# Fitting a minibinder to the helical face of a rubrerythrin domain

The surface this binder covers is a stretch of neighboring helices on the rubrerythrin diiron-binding domain-containing protein from Alkaliphilus oremlandii. It is a mix of hydrophobic, polar and charged side chains, and the 63-residue minibinder meets it mainly with helices 1 and 3.

Target sequence: MYTILDLLDKFIDIEEHSYRIYDNIVKTEAVPQAIKAMASVLTREEIRHVRIYKDLKKELEGKDDLAIDFELYDTAHKIVSDFKRRMIHIKIENIDDLLKYTLNFEKDNLAMVIRIQGILVRTLEDEHTKPYVALSKLIEEEKGHIENIEKFID

Starting binder sequence: KYSNAELAKIFLAMYAPSMTPEDLAYFTKQVDRAEAKSSPDDSEAKVIEFFKAFDDWLDKYPQ

This is the structural model for those sequences.
């Protein structure tokens, strides 16, 4: 049976893959230095997100009744699979490519984090726990990032 | 198509709600300096400075 911990593993996997994409940009000599500098900032964000998910896993270890629906797990699995497949062919050669990638990633990630938080609220019955508060901050950050990126794209 | 300075503006906008007024003023000034450069090479140099300072700021202010 699948649990919240299995979902968090999927999200850690996604964040680590995204980290590798940005890190590869930083390490590619042909990429313009400004794009490398931007990618470096984004690697720091991915590391922070992984820490948030790992801390949440640690907080939830040993707790009962963390089960989730197969449909939710299957959705997360498909998102991870689609993300990994797209990464094989991704080329980030300019600012527009970087913004499109970042926006699409943040939108998918936000949708899944909101689902995790909803499950967490029902499971822990407490909106004041350290992991719940951390997820709330992450959700607000991602919403703000998406809104601001979309203003510039439009 | 976005210039390097425009991308710095986007990143600033993404994090502005999390900044103190002092930090926001500082980074806004750096973006303005990058936009004021007439040479693409000079503008890129200022953008690189912006992101290095931004990286240091992000390290100090976990969100």
């Amino acid at each position: 049976m699948y649990t919240i911990l299995d979902l968090l593993d999927k999200f850690i996997d996604i964040e680590e893959h995204s980290y590798r994409i940005y890190d590869n940009i930083v390490k590619t000599e042909a990429v313009p230095q400004a794009i490398k500098a931007m990618a470096s900032v984004l690697t720091r964000e991915e590391i922070r997100h992984v820490r948030i998910y790992k801390d949440l896993k640690k907080e939830l270890e040993g707790k009962d009744d963390l089960a989730i629906d197969f449909e939710l797990y299957d959705t997360a699995h498909k998102i991870v699979s689609d993300f990994k497949r797209r990464m094989i062919h991704i080329k980030i050669e300019n600012i527009d490519d970087l913004l499109k990638y970042t926006l699409n990633f943040e939108k998918d990630n936000l949708a899944m984090v909101i689902r995790i938080q909803g499950i967490l609220v029902r499971t822990l019955e407490d909106e004041h726990t350290k992991p719940y508060v951390a997820l709330s901050k992450l959700i607000e950050e991602e919403k703000g990032h998406i809104e601001n990126i979309e203003k510039f794209i439009d | 198509k976005y210039s390097n300075a425009e991308l710095a503006k986007i990143f600033l906008a993404m994090y502005a709600p999390s900044m103190t007024p002092e930090d926001l003023a500082y980074f806004t000034k750096q973006v303005d300096r990058a936009e004021a450069k007439s040479s693409p090479d000079d503008s890129e140099a200022k953008v690189i400075e912006f992101f290095k300072a931004f990286d240091d700021w992000l390290d100090k202010y976990p969100q």

The structures and binding effects here may look believable, but all are computed and none is measured. Each mutant is made from the best design so far and compared with it.

## Helix 3 and the N-terminal loop

The first mutant has phenylalanine in place of Val47, and computed binding goes down. This helix 3 valine only grazes the target's Ala34, and with phenylalanine the complex cannot be modelled reliably. The ring may be too large for the space, though there is no trustworthy structure to show that. Valine stays.

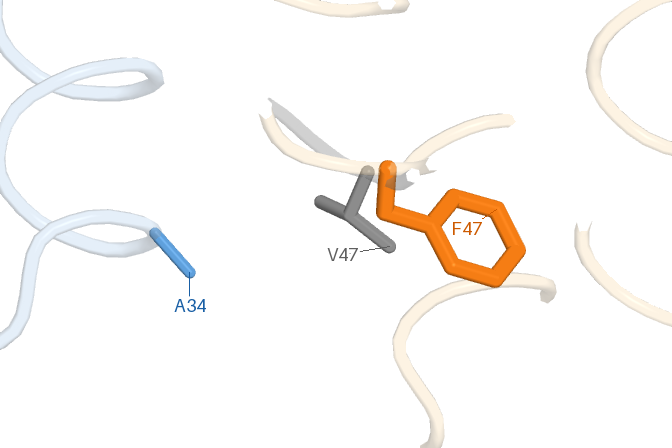
Phenylalanine in place of Val47 near the target's Ala34, with the old side chain gray, the new one orange and target residues blue. Here and below, any dashes link polar atoms that lie close in one sampled model; the description keeps to bonds found in a majority of the models.

With histidine in place of Lys1, computed binding is about the same. Neither residue keeps a lasting contact with the target from this end of the loop, which probably explains the tolerance. Nearby, the binder's Tyr2 trades a contact with target Ile153 for one with Asp96, and binder Leu7 leaves target Leu99. Lysine is kept.

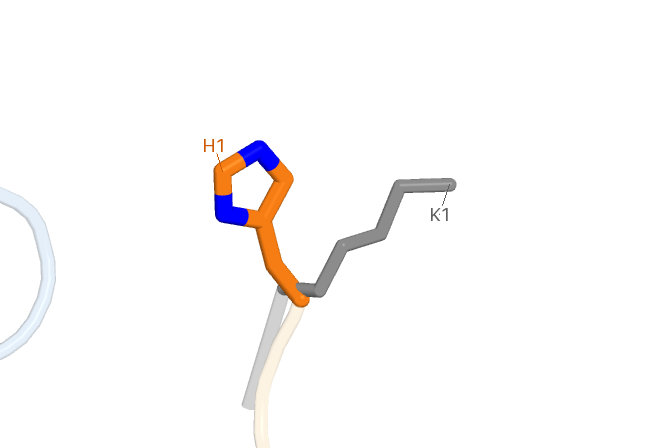
Histidine in place of Lys1, with no target residue close enough to draw.

## Helix 1 and the C-terminal loop

Glycine in place of Ala13 leaves computed binding essentially unchanged. In helix 1, the alanine rests against the target's Asn148 and hydrogen-bonds to it through the backbone. Glycine hardly reaches that residue, but the binder's Ile10 picks up a backbone hydrogen bond to it and Met14 moves into contact. These neighbors may make up for the loss. The substitution is not carried forward.

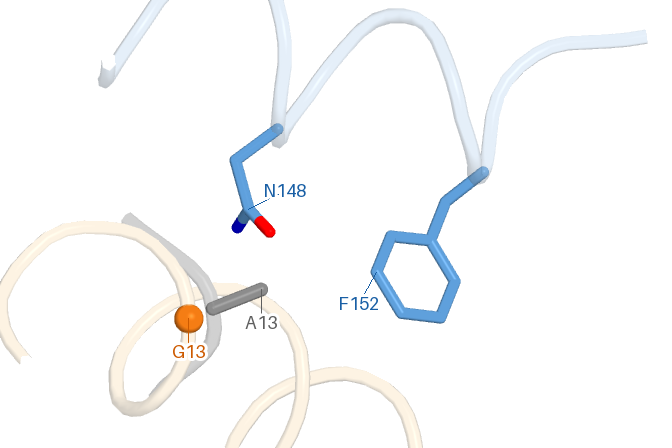
Glycine in place of Ala13, beside the target's Asn148 and Phe152.

Next comes methionine in place of Ala13, and computed binding holds level. Methionine keeps alanine's interactions with target Asn148 and also reaches Phe152. Since neither removing nor lengthening the side chain matters much, the position seems permissive, and an extra contact is evidently no guarantee of a gain. Alanine remains.

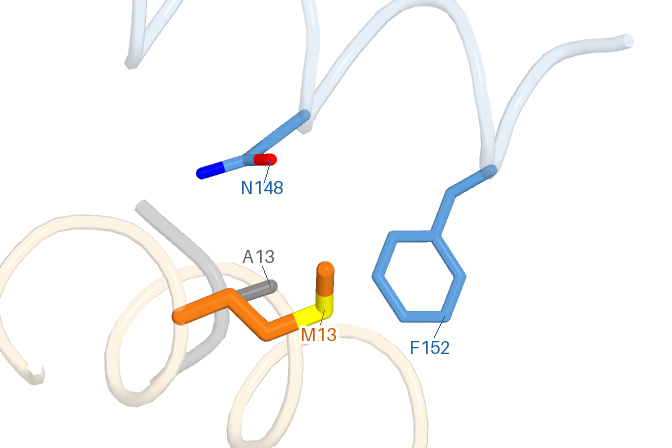
Methionine in place of Ala13, with the target's Asn148 and Phe152.

Putting glycine in place of Pro62 makes no real difference to computed binding. Both residues just brush the target's Arg48 from the C-terminal loop, so proline's rigidity appears to do little for the interface. The binder keeps its proline.

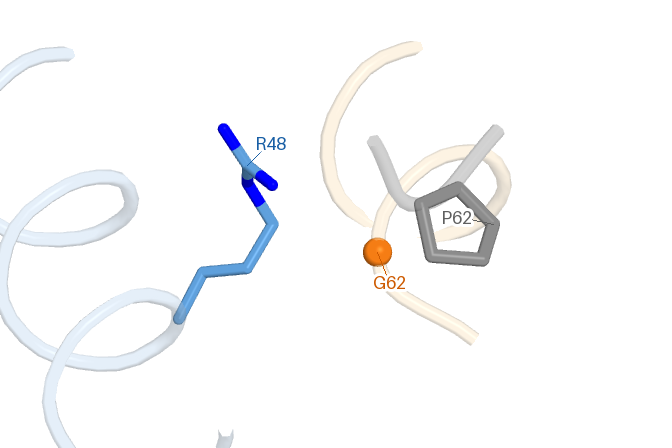
Glycine in place of Pro62, next to the target's Arg48.

Lysine in place of Ile10 sends computed binding down. The helix 1 isoleucine sits among the target's Leu99, Ile149 and Phe152, while the lysine mutant has no dependable bound model. Burying a charge among hydrophobic side chains means giving up water without gaining a partner, which is the likely problem here. Ile10 is retained.

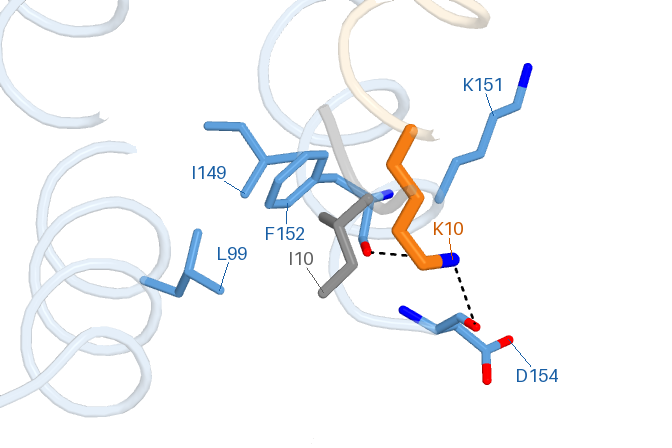
Lysine in place of Ile10, with target residues including Leu99, Ile149 and Phe152.

## The helices over target Ala34, Val41 and Phe152

For aspartate in place of Glu44, computed binding stays roughly where it was. The helix 3 glutamate leans on the target's Ala34, whereas aspartate, with the same charge on a shorter side chain, makes no consistent contact. Elsewhere, binder Met14 gains a backbone hydrogen bond to target His145, and binder Leu58 meets target Arg44. The glutamate's contact looks dispensable, but with nothing gained overall, Glu44 stays.

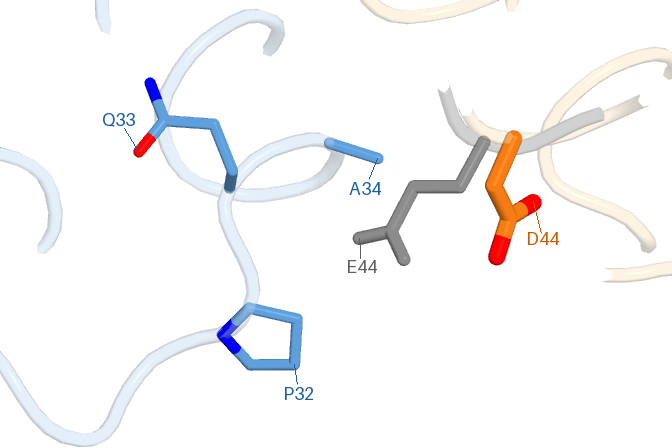
Aspartate in place of Glu44, near the target's Pro32, Gln33 and Ala34.

The next mutant combines arginine in place of Lys9 with leucine in place of Phe54, and computed binding goes up sharply. Both positions keep their partners: residue 9 in helix 1 lies against the target's Phe152, and residue 54 in helix 3 against Val41. The new contacts are further along helix 3, where binder Asp55 now touches and hydrogen-bonds to target Ser40, and binder Leu58 reaches target Arg44.

Arginine's flat, charged end can suit an aromatic neighbor, and a smaller residue at 54 could let the helix settle better. This mutant alone cannot say which substitution matters. Both are carried forward in the new best design so far.

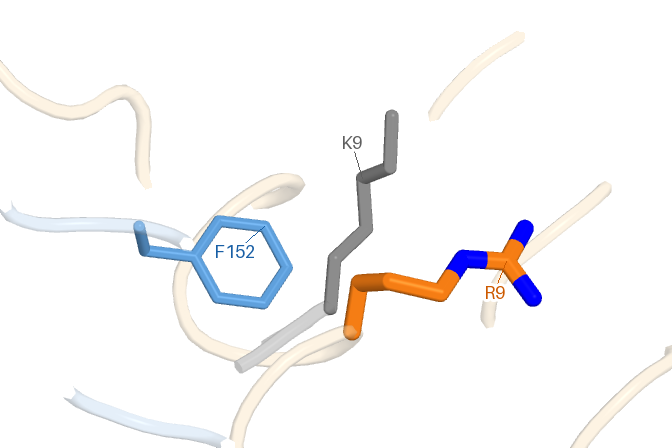
Arginine in place of Lys9, beside the target's Phe152.

Restoring phenylalanine in place of Leu54, with Arg9 still present, makes computed binding go down a long way. The ring touches the target's Val41 just as leucine does, but binder Asp55 loses its hold on target Ser40, and binder Asp59 no longer lies against target Arg44.

This mutant isolates position 54: with Arg9 present, leucine is needed for the large predicted gain. A plausible reading is that the rigid ring keeps this part of helix 3 from seating well enough to make its polar contacts. Whether arginine adds anything remains open, and both Leu54 and Arg9 stay.

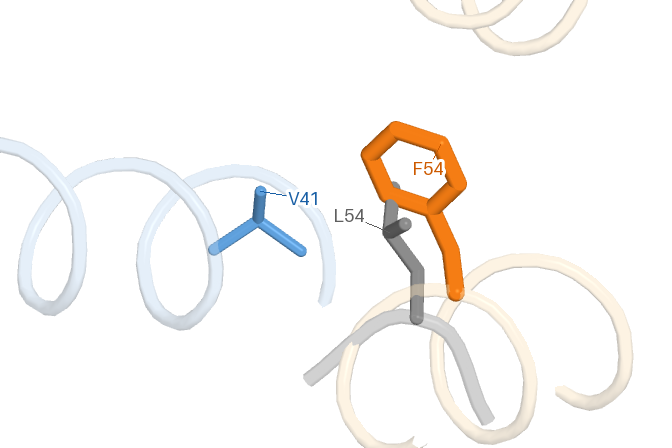
Phenylalanine in place of Leu54, against the target's Val41.

Computed binding goes down with leucine in place of Phe11. From helix 1, the phenylalanine spans the target's Met38, Val41 and Leu42. Leucine keeps Met38 and Val41 but falls short of Leu42, and binder Asp55 also fits less closely against target Ser40. The same swap that suits position 54 seems to leave this spot underfilled, so Phe11 is kept.

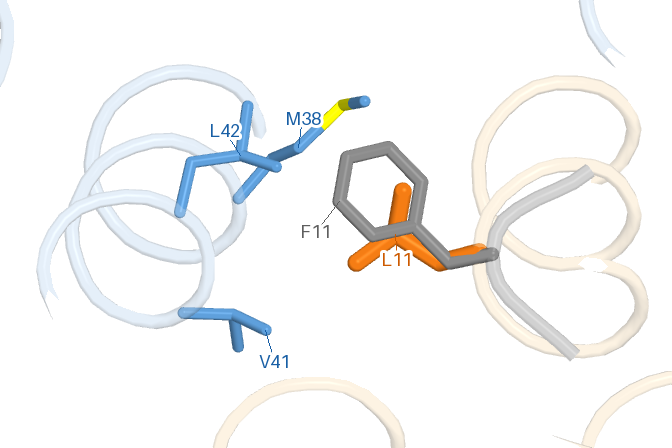
Leucine in place of Phe11, with the target's Met38, Val41 and Leu42.

With arginine in place of Leu54, computed binding goes down steeply. The contact with target Val41 disappears, arginine finds no lasting partner, and the binder shifts on the target. Distant contacts change too: binder Arg9 leaves target Phe152 and binder Ile10 leaves target Leu99, and new ones made by binder Glu6 and Met14 do not compensate. Taken with the phenylalanine result, this suggests that position 54 needs a hydrophobic side chain of moderate size. Leucine stays.

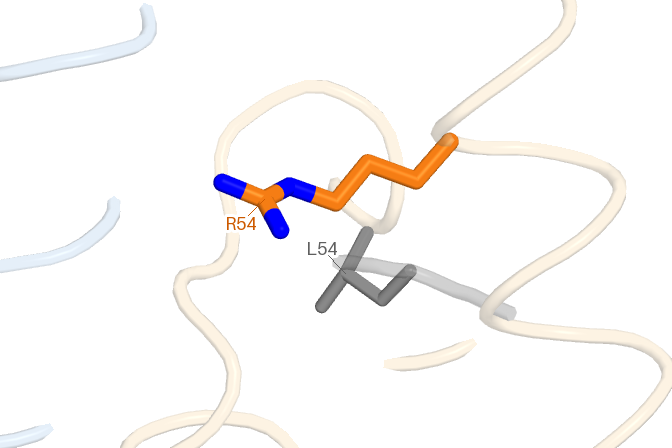
Arginine in place of Leu54, with the old binder laid onto the new pose and no target residue near enough to draw.

## Around target Ile95, Ala34 and Met38

Phenylalanine in place of Tyr2 has little effect on computed binding. The loop tyrosine lies against the target's Leu99 and Phe152 and hydrogen-bonds to the backbone of Phe152 and Ile153. Phenylalanine lacks the hydroxyl and gives up all of these, making instead a hydrogen bond from its own backbone to target Asp96. The loop apparently has more than one workable arrangement. This substitution is not adopted.

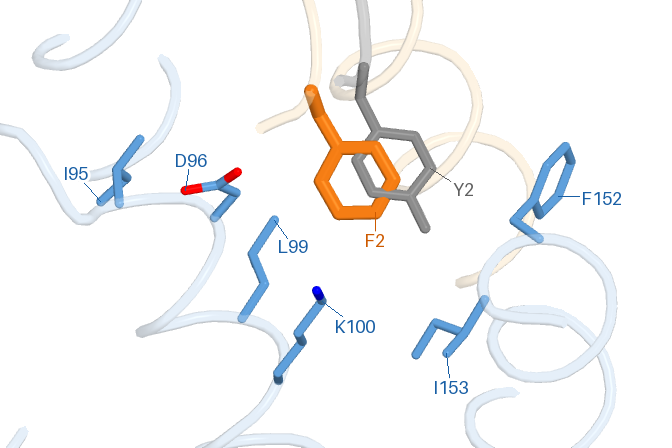
Phenylalanine in place of Tyr2, with target residues including Asp96, Leu99, Phe152 and Ile153.

When the mutant has phenylalanine in place of Glu44, computed binding goes far down. In the best design so far, the glutamate only skims the target's Ala34, and with the ring there, no convincing complex emerges. Aspartate was tolerated earlier, so the trouble may be the added bulk, the lost negative charge, or both. The contacts do not settle it, and glutamate is retained.

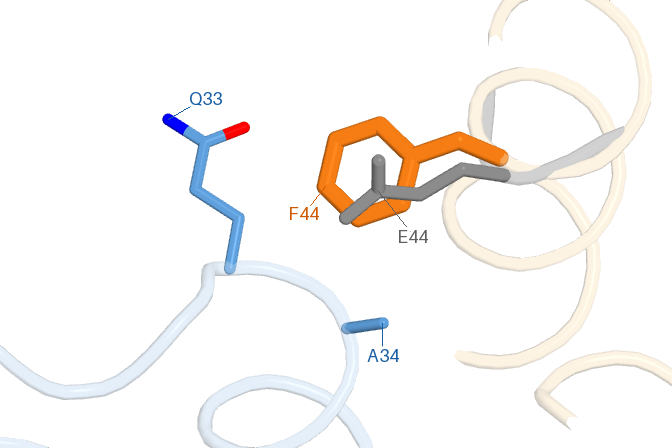
Phenylalanine in place of Glu44 near the target's Gln33 and Ala34, with the mutant laid onto the earlier design's pose.

Glutamine in place of Leu7, together with serine in place of Phe11, brings computed binding down heavily. The original helix 1 residues cover a hydrophobic stretch of the target, with Leu7 on Met38, Ile95 and Leu99, and Phe11 on Met38, Val41 and Leu42. The mutant cannot be placed with any certainty. Polar side chains probably leave that stretch poorly covered, although the loss cannot be divided between the substitutions. Neither is kept.

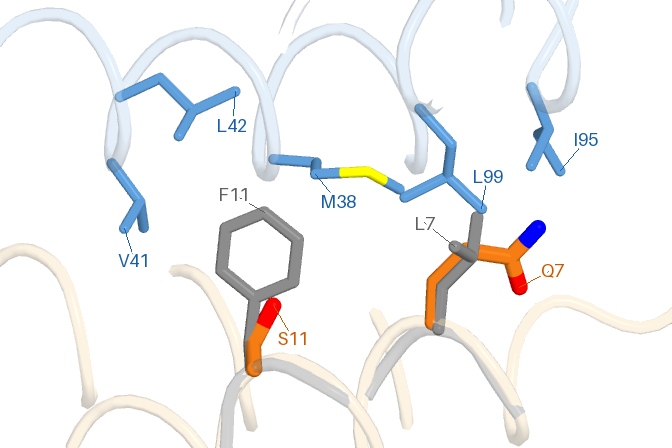
Glutamine in place of Leu7 and serine in place of Phe11, laid onto the earlier design's pose with the target's Met38, Val41, Leu42, Ile95 and Leu99.

Leucine in place of Ile48 takes computed binding down. The helix 3 isoleucine touches the target's Gln33 and Ala34, but leucine keeps only Gln33, and binder Asp55 again sits less snugly against target Ser40. The two side chains are the same size, so shape is the likely difference: isoleucine branches closer to the backbone, which may suit this spot. Ile48 remains.

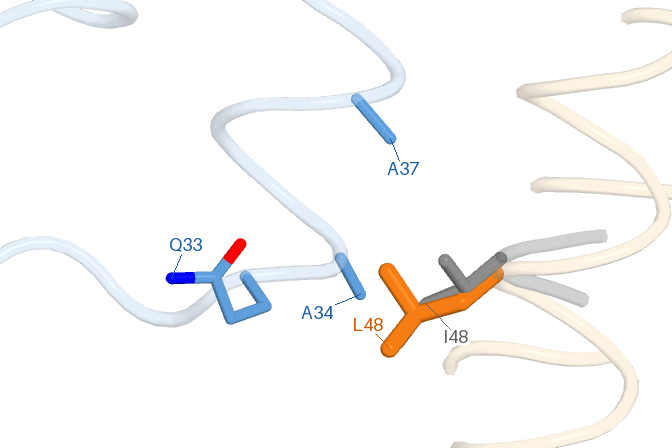
Leucine in place of Ile48, with the target's Gln33, Ala34 and Ala37.

With leucine in place of Phe51, computed binding goes up. Both side chains reach from helix 3 to the target's Ala37, Met38 and Val41, so the partners alone do not explain the gain. Elsewhere, binder Asp55 gains contact with target Val41 and binder Met14 forms a backbone hydrogen bond to target His145, while binder Arg9 and Ile10 lose target Phe152 and Leu99, respectively. As at position 54, a smaller hydrophobic residue may let the helix sit more comfortably. This mutant becomes the best design so far.

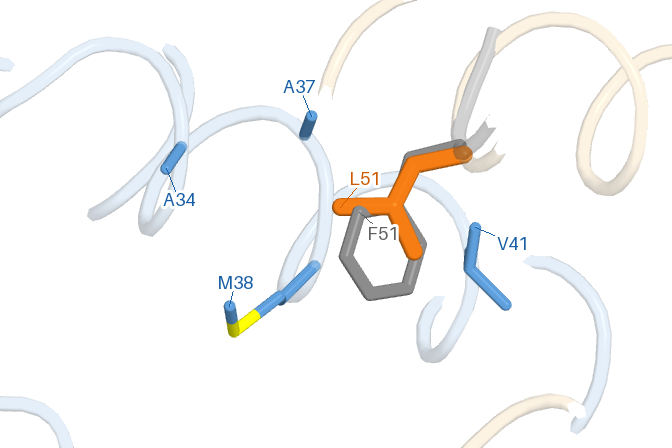
Leucine in place of Phe51, with the target's Ala34, Ala37, Met38 and Val41.

Threonine in place of Tyr2 makes computed binding go up. The tyrosine touches the target's Leu99 and Phe152 and hydrogen-bonds to the backbone of Phe152. Threonine instead nestles against Ile95 and Leu99, and hydrogen-bonds to Asp96 through both its backbone and its side chain. Binder Glu6 and Arg9 now meet target Phe152, although binder Leu7 loses target Leu99 and the Met14 hydrogen bond goes.

Phenylalanine also made a backbone bond to target Asp96, with no predicted gain. Threonine's advantage may therefore come from its well-placed hydroxyl and compact shape. The substitution is kept.

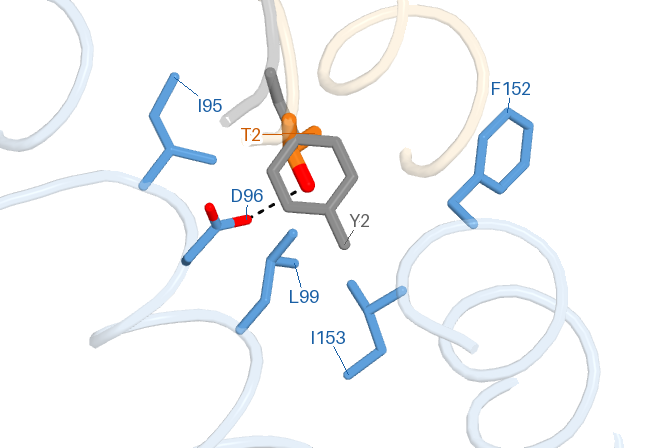
Threonine in place of Tyr2, with the target's Ile95, Asp96, Leu99, Phe152 and Ile153.

## The whole interface

The best design overall differs from the start by Thr2, Arg9, Leu51 and Leu54. Its computed binding is far above that of the starting design, and its interface is modelled with confidence.

Final binder sequence: KTSNAELARIFLAMYAPSMTPEDLAYFTKQVDRAEAKSSPDDSEAKVIEFLKALDDWLDKYPQ

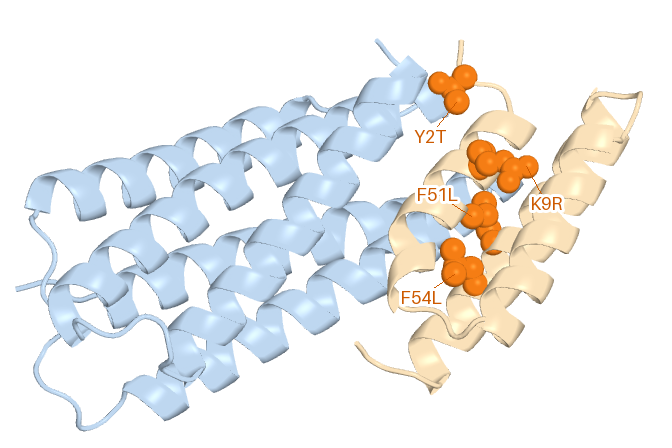
The final complex, with the target pale blue, the binder pale orange and the side chains that differ from the start as orange spheres.

The predictions favor a hydrophobic center with side chains sized to each spot. On binder helix 1, that means a large aromatic at 11 to span target Met38, Val41 and Leu42, and isoleucine at 10 against target Ile149 and Phe152. Leu7 covers target Met38 and Ile95, though it was never changed alone. On helix 3, leucine is preferred to phenylalanine at 51 and especially at 54, both over target Val41, while isoleucine is preferred to leucine at 48.

Around that center, the models favor a small hydroxyl-bearing residue at binder position 2, facing target Asp96. They also show binder Asp55 and Asp59 forming salt bridges with target Arg44, Asp55 hydrogen-bonding to target Ser40, and binder Tyr15 hydrogen-bonding to target Glu45, although no mutant tests these residues directly. Binder positions 1, 13 and 62 tolerate the substitutions tried.

The predictions argue against positive charges at binder positions 10 and 54, against making 7 and 11 polar together, and against bulky rings at 44 and 47, near target Ala34.